# A nanobody against a lactadherin-like protein

How can one binder satisfy a surface that places greasy side chains beside charged ones? Nonpolar groups favor burial, whereas charges give up their water only at a cost that a suitable partner must repay. A lactadherin-like protein from Dendronephthya gigantea poses this problem for a nanobody.

Target sequence, possibly a single domain: MVNTIPCKAGEKTLGVEDNKKVKDSQLTSSSYWKTSHSAAYGRVFNHSGKWGRGWRAGIDNKNQWIQVDLGEKEVVSGIATQRGRYYQNHDHACLVKTYSVEHSLNGTTFESYKDGGVDKIFDGNSDYKTIVKNVLFPPITARYIRIHPVSWHVNICMRIELYGCY

Starting nanobody: DVQLVESGGGLVQPGGSLRLSCAASGDIYLIVRMGWYRQAPGKQRELVATISYFGLTNYADSVKGRFTISRDNAKNTVYLQMNSLRPEDTAVYYCNALMEDDYDDLLDYWGQGTLVTVSS

All structures and outcomes here are computed predictions, not measurements. Numbering runs sequentially along each chain, without an antibody scheme. Mutations are always in the binder, and each variant is built on and compared with the running best, initially the starting nanobody.

## Ser52Tyr

Ser52, in CDR2, hydrogen-bonds to the target's Glu17. Following Ser52Tyr, the binder is predicted to bind far less tightly. No reliable pose emerges. Tyrosine keeps a hydroxyl but holds it much farther out, on a ring that probably does not fit.

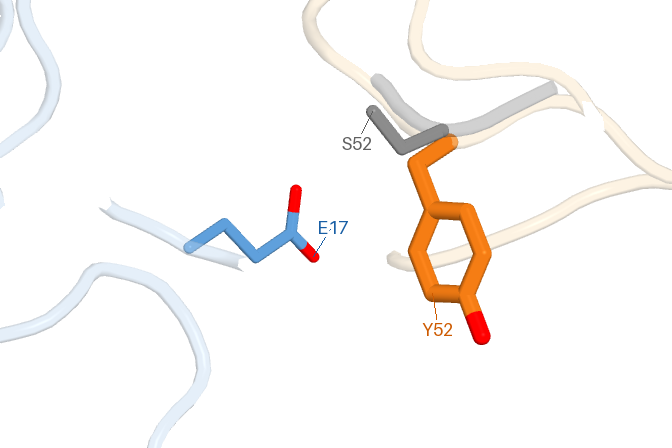
Ser52Tyr beside target Glu17, with the old side chain gray, the new one orange and target residues blue. Only one of the repeated predictions is pictured each time, with dashes for its possible hydrogen bonds; some don't hold up in repeat predictions, and the text doesn't count them.

## Tyr53Leu + Asp104Glu

Tyr53 rests against target Phe45 and Ile131. Asp104, in CDR3, forms salt bridges with target Arg83, Arg85 and Arg159 and also touches His47 and Arg53. Checked in silico, the pair looks like a downgrade. The pose is uncertain; either losing the ring or lengthening the acid could be responsible.

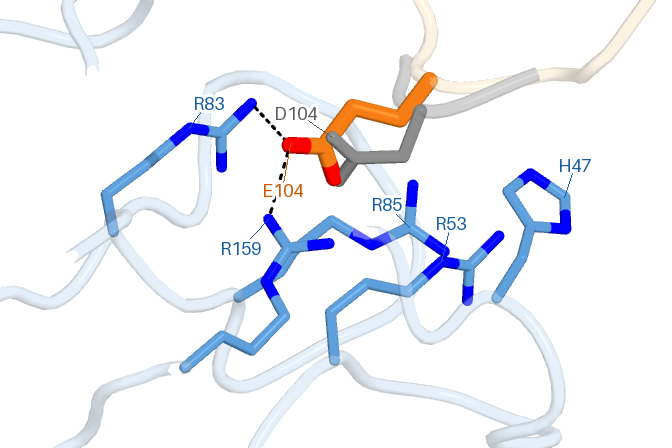
Asp104Glu with target His47, Arg53, Arg83, Arg85 and Arg159.

## Phe54Tyr + Leu56Lys

In CDR2, Phe54 lies among target Val44, Phe45, Ala80, Ile131, Glu161 and Tyr163, while Leu56 touches Thr13, Asp18 and Lys21. This variant ends up binding far worse in the prediction and cannot be placed with confidence. Burying a hydroxyl may be costly, as may bringing a positive charge near target Lys21.

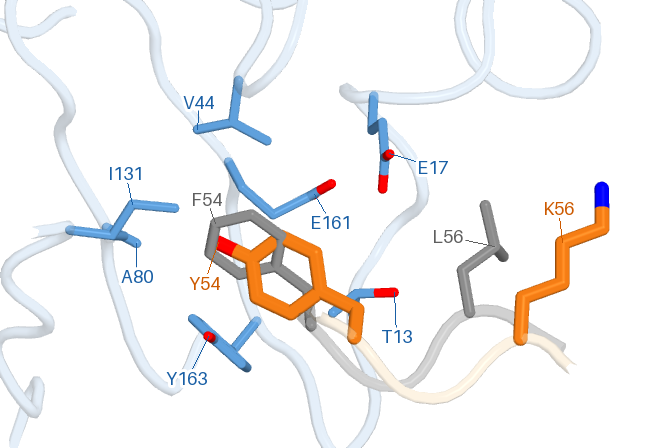
Phe54Tyr + Leu56Lys with target Thr13, Glu17, Val44, Ile131 and their neighbors.

## Tyr29Glu + Phe54Ile

Tyr29, in CDR1, hydrogen-bonds to the target's Tyr128 backbone and leans on Lys129; Phe54 fills its largely nonpolar pocket. The computed verdict: a far worse binder. With no trustworthy pose, we can only suspect the lost ring at 29 or isoleucine's branching close to the backbone.

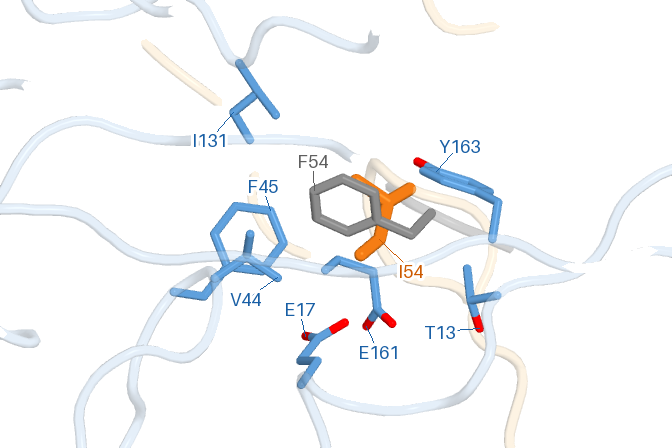
Phe54Ile with target Val44, Phe45, Ile131, Glu161 and their neighbors.

## Tyr29Phe + Phe54Leu

Again the mutations replace the tyrosine by target Tyr128 and Lys129 and the phenylalanine by Val44 and Ile131. With both in place, the binder is predicted to outperform the running best, and takes over.

Phe29 lacks the hydrogen bond but packs against Tyr128 and Lys129. Leu54 keeps Val44, Phe45, Ile131 and Glu161, giving up Ala80 and Tyr163. Both sites may suit plain hydrocarbon, though neither mutation can be credited alone.

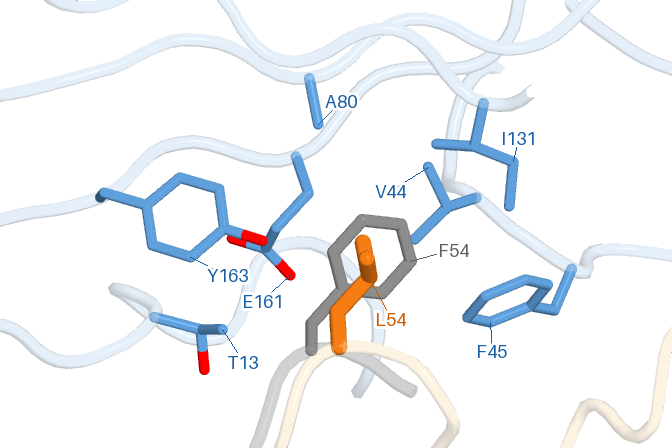
Phe54Leu with target Val44, Phe45, Ala80, Ile131, Glu161 and Tyr163.

## Ile31Leu

Ile31, in CDR1, has no persistent target contact. Following Ile31Leu, the binder is expected to bind more tightly, and the mutation is kept.

Leu31 makes no lasting contact either, but in CDR3, Glu100 gains target Phe45 and the Asn46 backbone, and Asp104's backbone switches from His47 to Asn46. The benefit is probably indirect, through loop positioning.

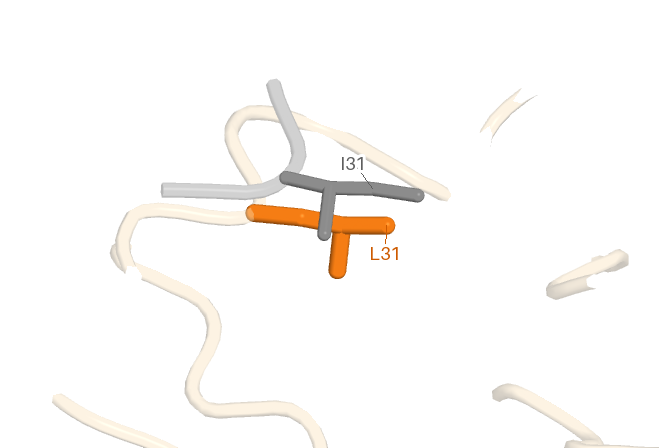
Ile31Leu, with no target residue near enough to draw.

## Glu100Gln + Asp104Trp

Glu100 touches target Phe45 and Asn46 and pairs with Arg159; Asp104 engages the arginine cluster. In silico, this looks like a large downgrade. Gln100 hydrogen-bonds to target His47, and Trp104 finds no stable partner. Removing negative charge opposite the arginines is the likely cost, perhaps compounded by tryptophan's bulk.

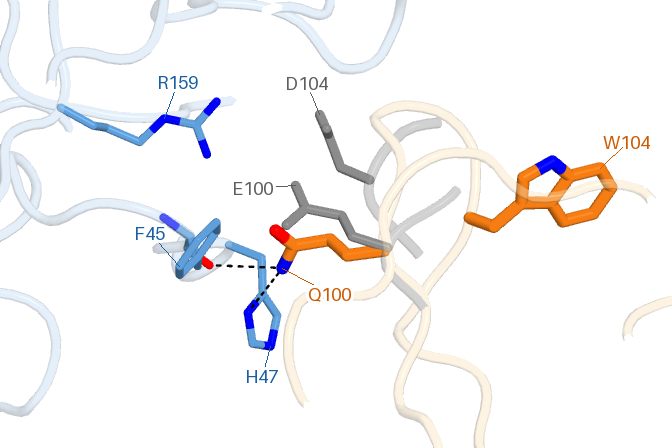
Glu100Gln + Asp104Trp near target Phe45, His47 and Arg159, with the old binder laid onto the new pose.

## Tyr53Arg

Tyr53 covers target Phe45 and Ile131. With arginine here, the binder ends up with far worse predicted binding. Arg53 keeps only Phe45, the pose shifts, and the binder's Leu30 loses both target residues. A flexible, charged chain seems a poor substitute for a ring on this nonpolar patch.

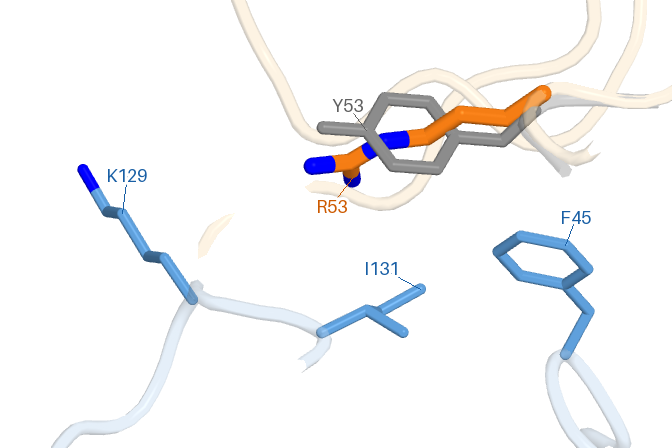
Tyr53Arg with target Phe45, Lys129 and Ile131.

## Ser52Arg + Asp102Tyr

Ser52 hydrogen-bonds to target Glu17, and Asp102, in CDR3, contacts His90. The prediction: a worse binder. Arg52 forms a salt bridge with Glu17, while Tyr102 touches Tyr128 and bonds to Arg83 through its backbone. However, Glu100 and Asp104 lose their bonds to target Asn46. An added salt bridge need not improve the whole interface.

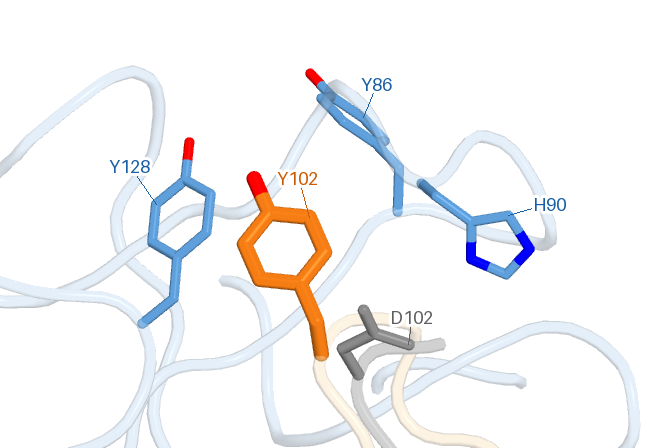
Asp102Tyr with target Tyr86, His90 and Tyr128.

## Leu106Tyr

Leu106, late in CDR3, rests on target Asn46. With Leu106Tyr in place, the modelled binder roughly matches the running best, which stays. Tyr106 bonds to the target's Phe45 backbone and touches His47, while Glu100 and Asp104 trade Asn46 for other partners. Gains and losses apparently cancel.

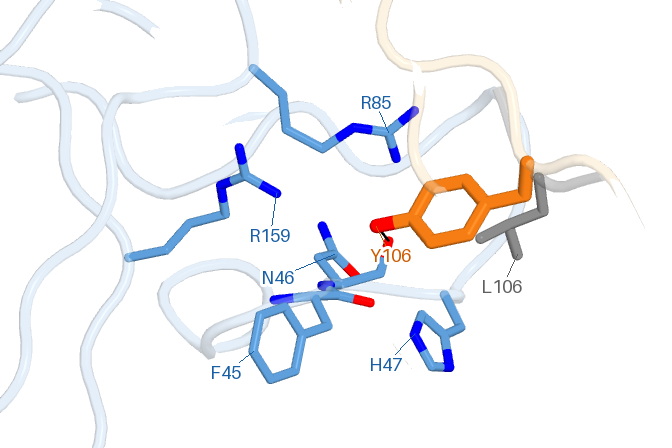
Leu106Tyr with target Phe45, Asn46, His47, Arg85 and Arg159.

## Phe29Asp + Leu54His

Phe29 leans on target Lys129, and Leu54 sits among Val44, Phe45, Ile131 and Glu161. Following these mutations, the binder is predicted to bind far less tightly. No dependable pose results. Both put polar groups where hydrocarbon packed, and potential charge partners nearby seem not to compensate.

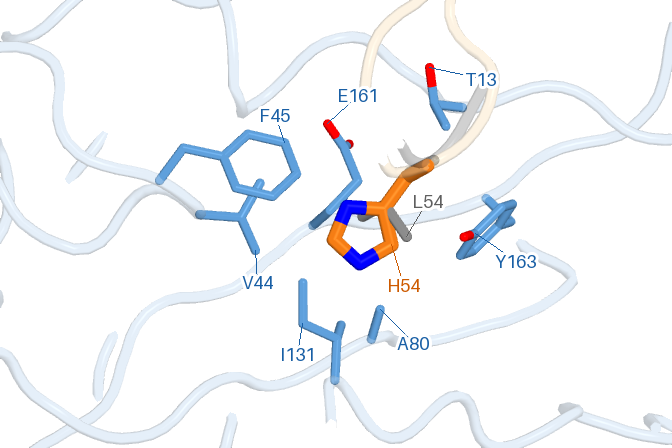
Leu54His near target Val44, Phe45, Ile131 and Glu161, with the variant laid onto the earlier pose.

## Leu56Met

Leu56 now touches target Glu17 and Lys21. Checked computationally, Leu56Met looks like a wash and is not adopted. Met56 keeps Glu17 and exchanges Lys21 for Asp18, suggesting that this polar edge accepts either similarly sized chain.

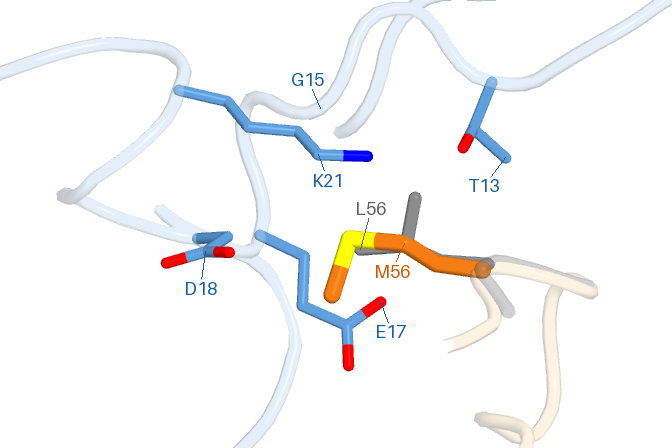
Leu56Met with target Thr13, Gly15, Glu17, Asp18 and Lys21.

## Asp102Pro

Asp102 packs against target His90 and bonds to it through its backbone. As for Asp102Pro, the binder is expected to bind about as well as before, so aspartate stays. Pro102 makes a backbone hydrogen bond to target Arg83 instead. The acid here appears dispensable.

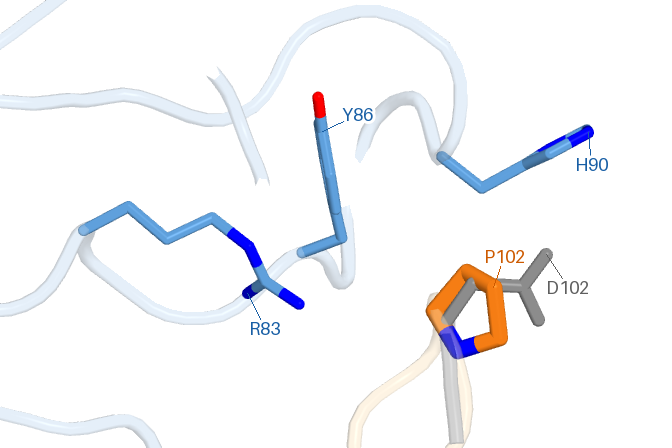
Asp102Pro with target Arg83, Tyr86 and His90.

## Met99Leu + Asp102Glu

Met99, in CDR3, has no regular target contact; Asp102 meets His90. The computed result: a better binder, and the new running best.

Leu99 also stays off the target, and Glu102's backbone bonds to Arg83. Glu100 loses its salt bridge to Arg159, and Asp104 its bond to the Tyr86 backbone. These contacts do not explain the gain, and neither mutation is tested alone.

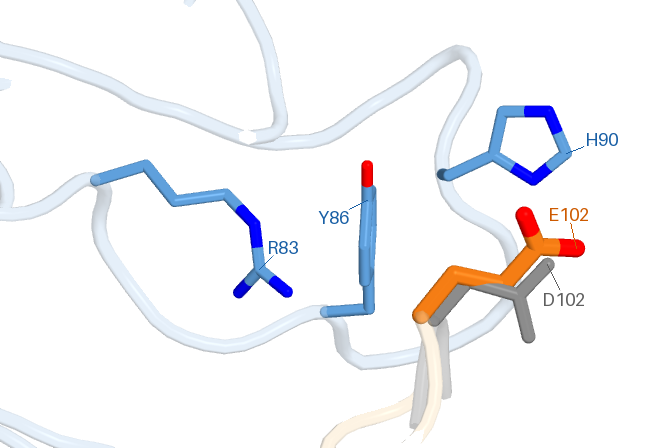
Asp102Glu with target Arg83, Tyr86 and His90.

## Glu100Gln + Asp104Asn

Glu100 lies against target Phe45 and Asn46, while Asp104 pairs with Arg83, Arg85 and Arg159. With both amides in place, the binder is predicted to fall far short of the running best.

Gln100 bonds to the Phe45 backbone and Asn104 to Arg83 and Arg159, but the salt bridges vanish. Because amides preserve shape so closely, lost charge is the probable cause.

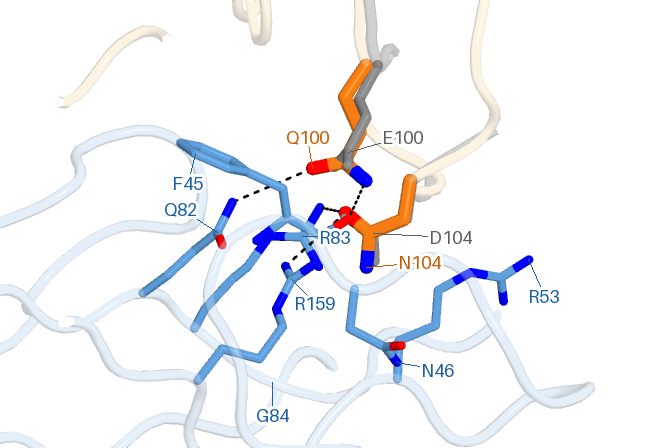
Glu100Gln + Asp104Asn with target Phe45, Asn46, Arg83, Arg159 and their neighbors.

## Leu30Ile + Glu100Gln

Leu30, in CDR1, packs against target Phe45 and Ile131; Glu100 bonds to the Asn46 backbone. Following these mutations, the binder is expected to bind less tightly. Ile30 only grazes its neighbors, and Gln100 again bonds to the Phe45 backbone. Asp104 keeps its salt bridges, which may explain why this drop is smaller than the previous one.

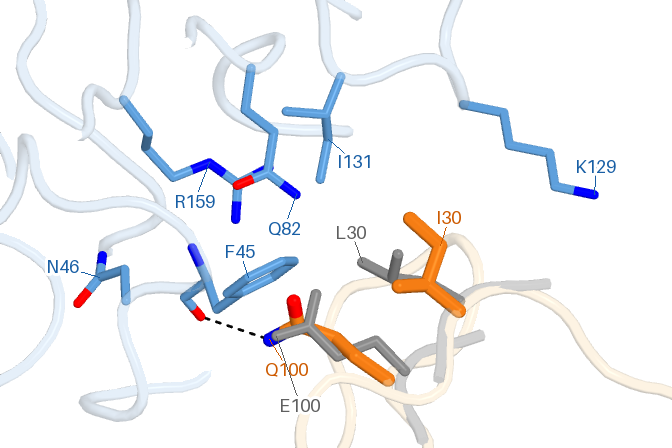
Leu30Ile + Glu100Gln with target Phe45, Asn46, Lys129, Ile131 and Arg159.

## Ile28Pro + Phe29Arg

Ile28 has no sustained target contact, while Phe29 lies against Tyr128 and Lys129. In silico, the pair looks like a severe downgrade. Neither new residue holds onto the target, and Leu30 and Glu100 lose target Phe45. Proline may distort CDR1, or Lys129 may repel the arginine.

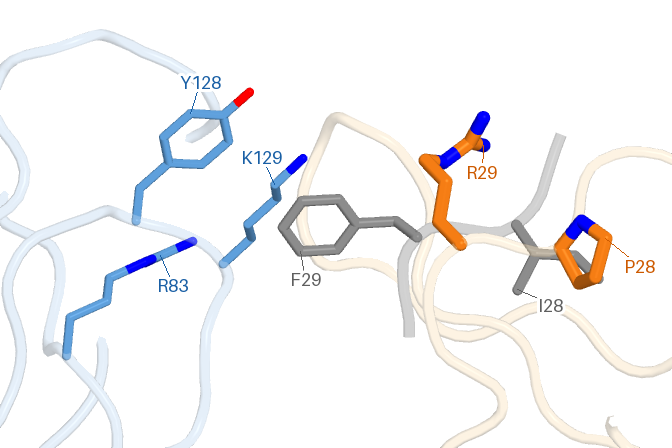
Ile28Pro + Phe29Arg with target Arg83, Tyr128 and Lys129.

## Tyr53Thr + Leu56Phe

Tyr53 covers target Phe45 and Ile131, and Leu56 touches Gly15, Glu17 and Lys21. This variant ends up binding worse in the prediction. Phe56 adds Asp18, but Thr53 scarcely reaches Phe45. Threonine is probably too short for the patch, though the phenylalanine may contribute.

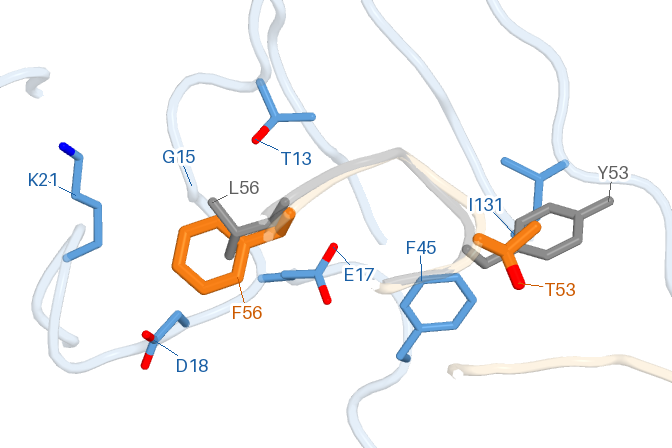
Tyr53Thr + Leu56Phe with target Gly15, Glu17, Lys21, Phe45 and Ile131.

## What this target asks of a binder

The overall best design carries Tyr29Phe + Ile31Leu + Phe54Leu + Met99Leu + Asp102Glu. It has a confidently modelled interface and is predicted to bind far better than the start.

Final nanobody: DVQLVESGGGLVQPGGSLRLSCAASGDIFLLVRMGWYRQAPGKQRELVATISYLGLTNYADSVKGRFTISRDNAKNTVYLQMNSLRPEDTAVYYCNALLEDEYDDLLDYWGQGTLVTVSS

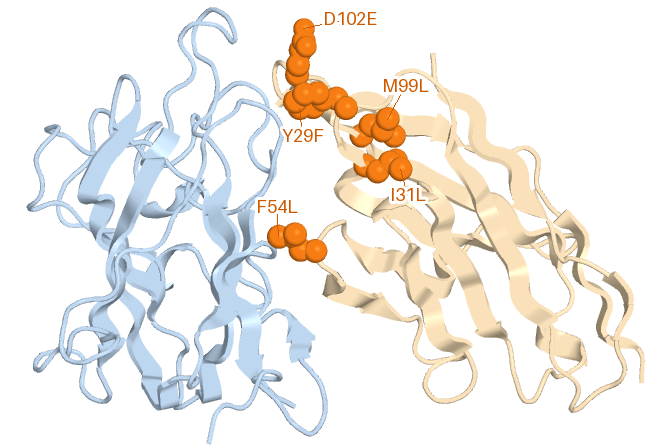
The final complex, with the target pale blue, the binder pale orange and mutated side chains as orange spheres.

The predictions favor nonpolar cover for target Phe45 and Ile131, supplied by the binder's Leu30, Val32, Tyr53 and Leu54, with Phe29 against target Tyr128 and Lys129. They also favor Asp104 facing target Arg83, Arg85 and Arg159, Glu100 beside Asn46, and a small Ser52 bonding to Glu17. Leucine at 31 appears to help indirectly, while binder positions 56, 102 and 106 tolerate some variation.

The predictions argue against charge at 29 or 53, polar rings at 54, bulk at 52, and neutralizing 100 and 104 together. Most of these warnings come from paired mutations, so they are firmest for Ser52Tyr and Tyr53Arg, each tested alone.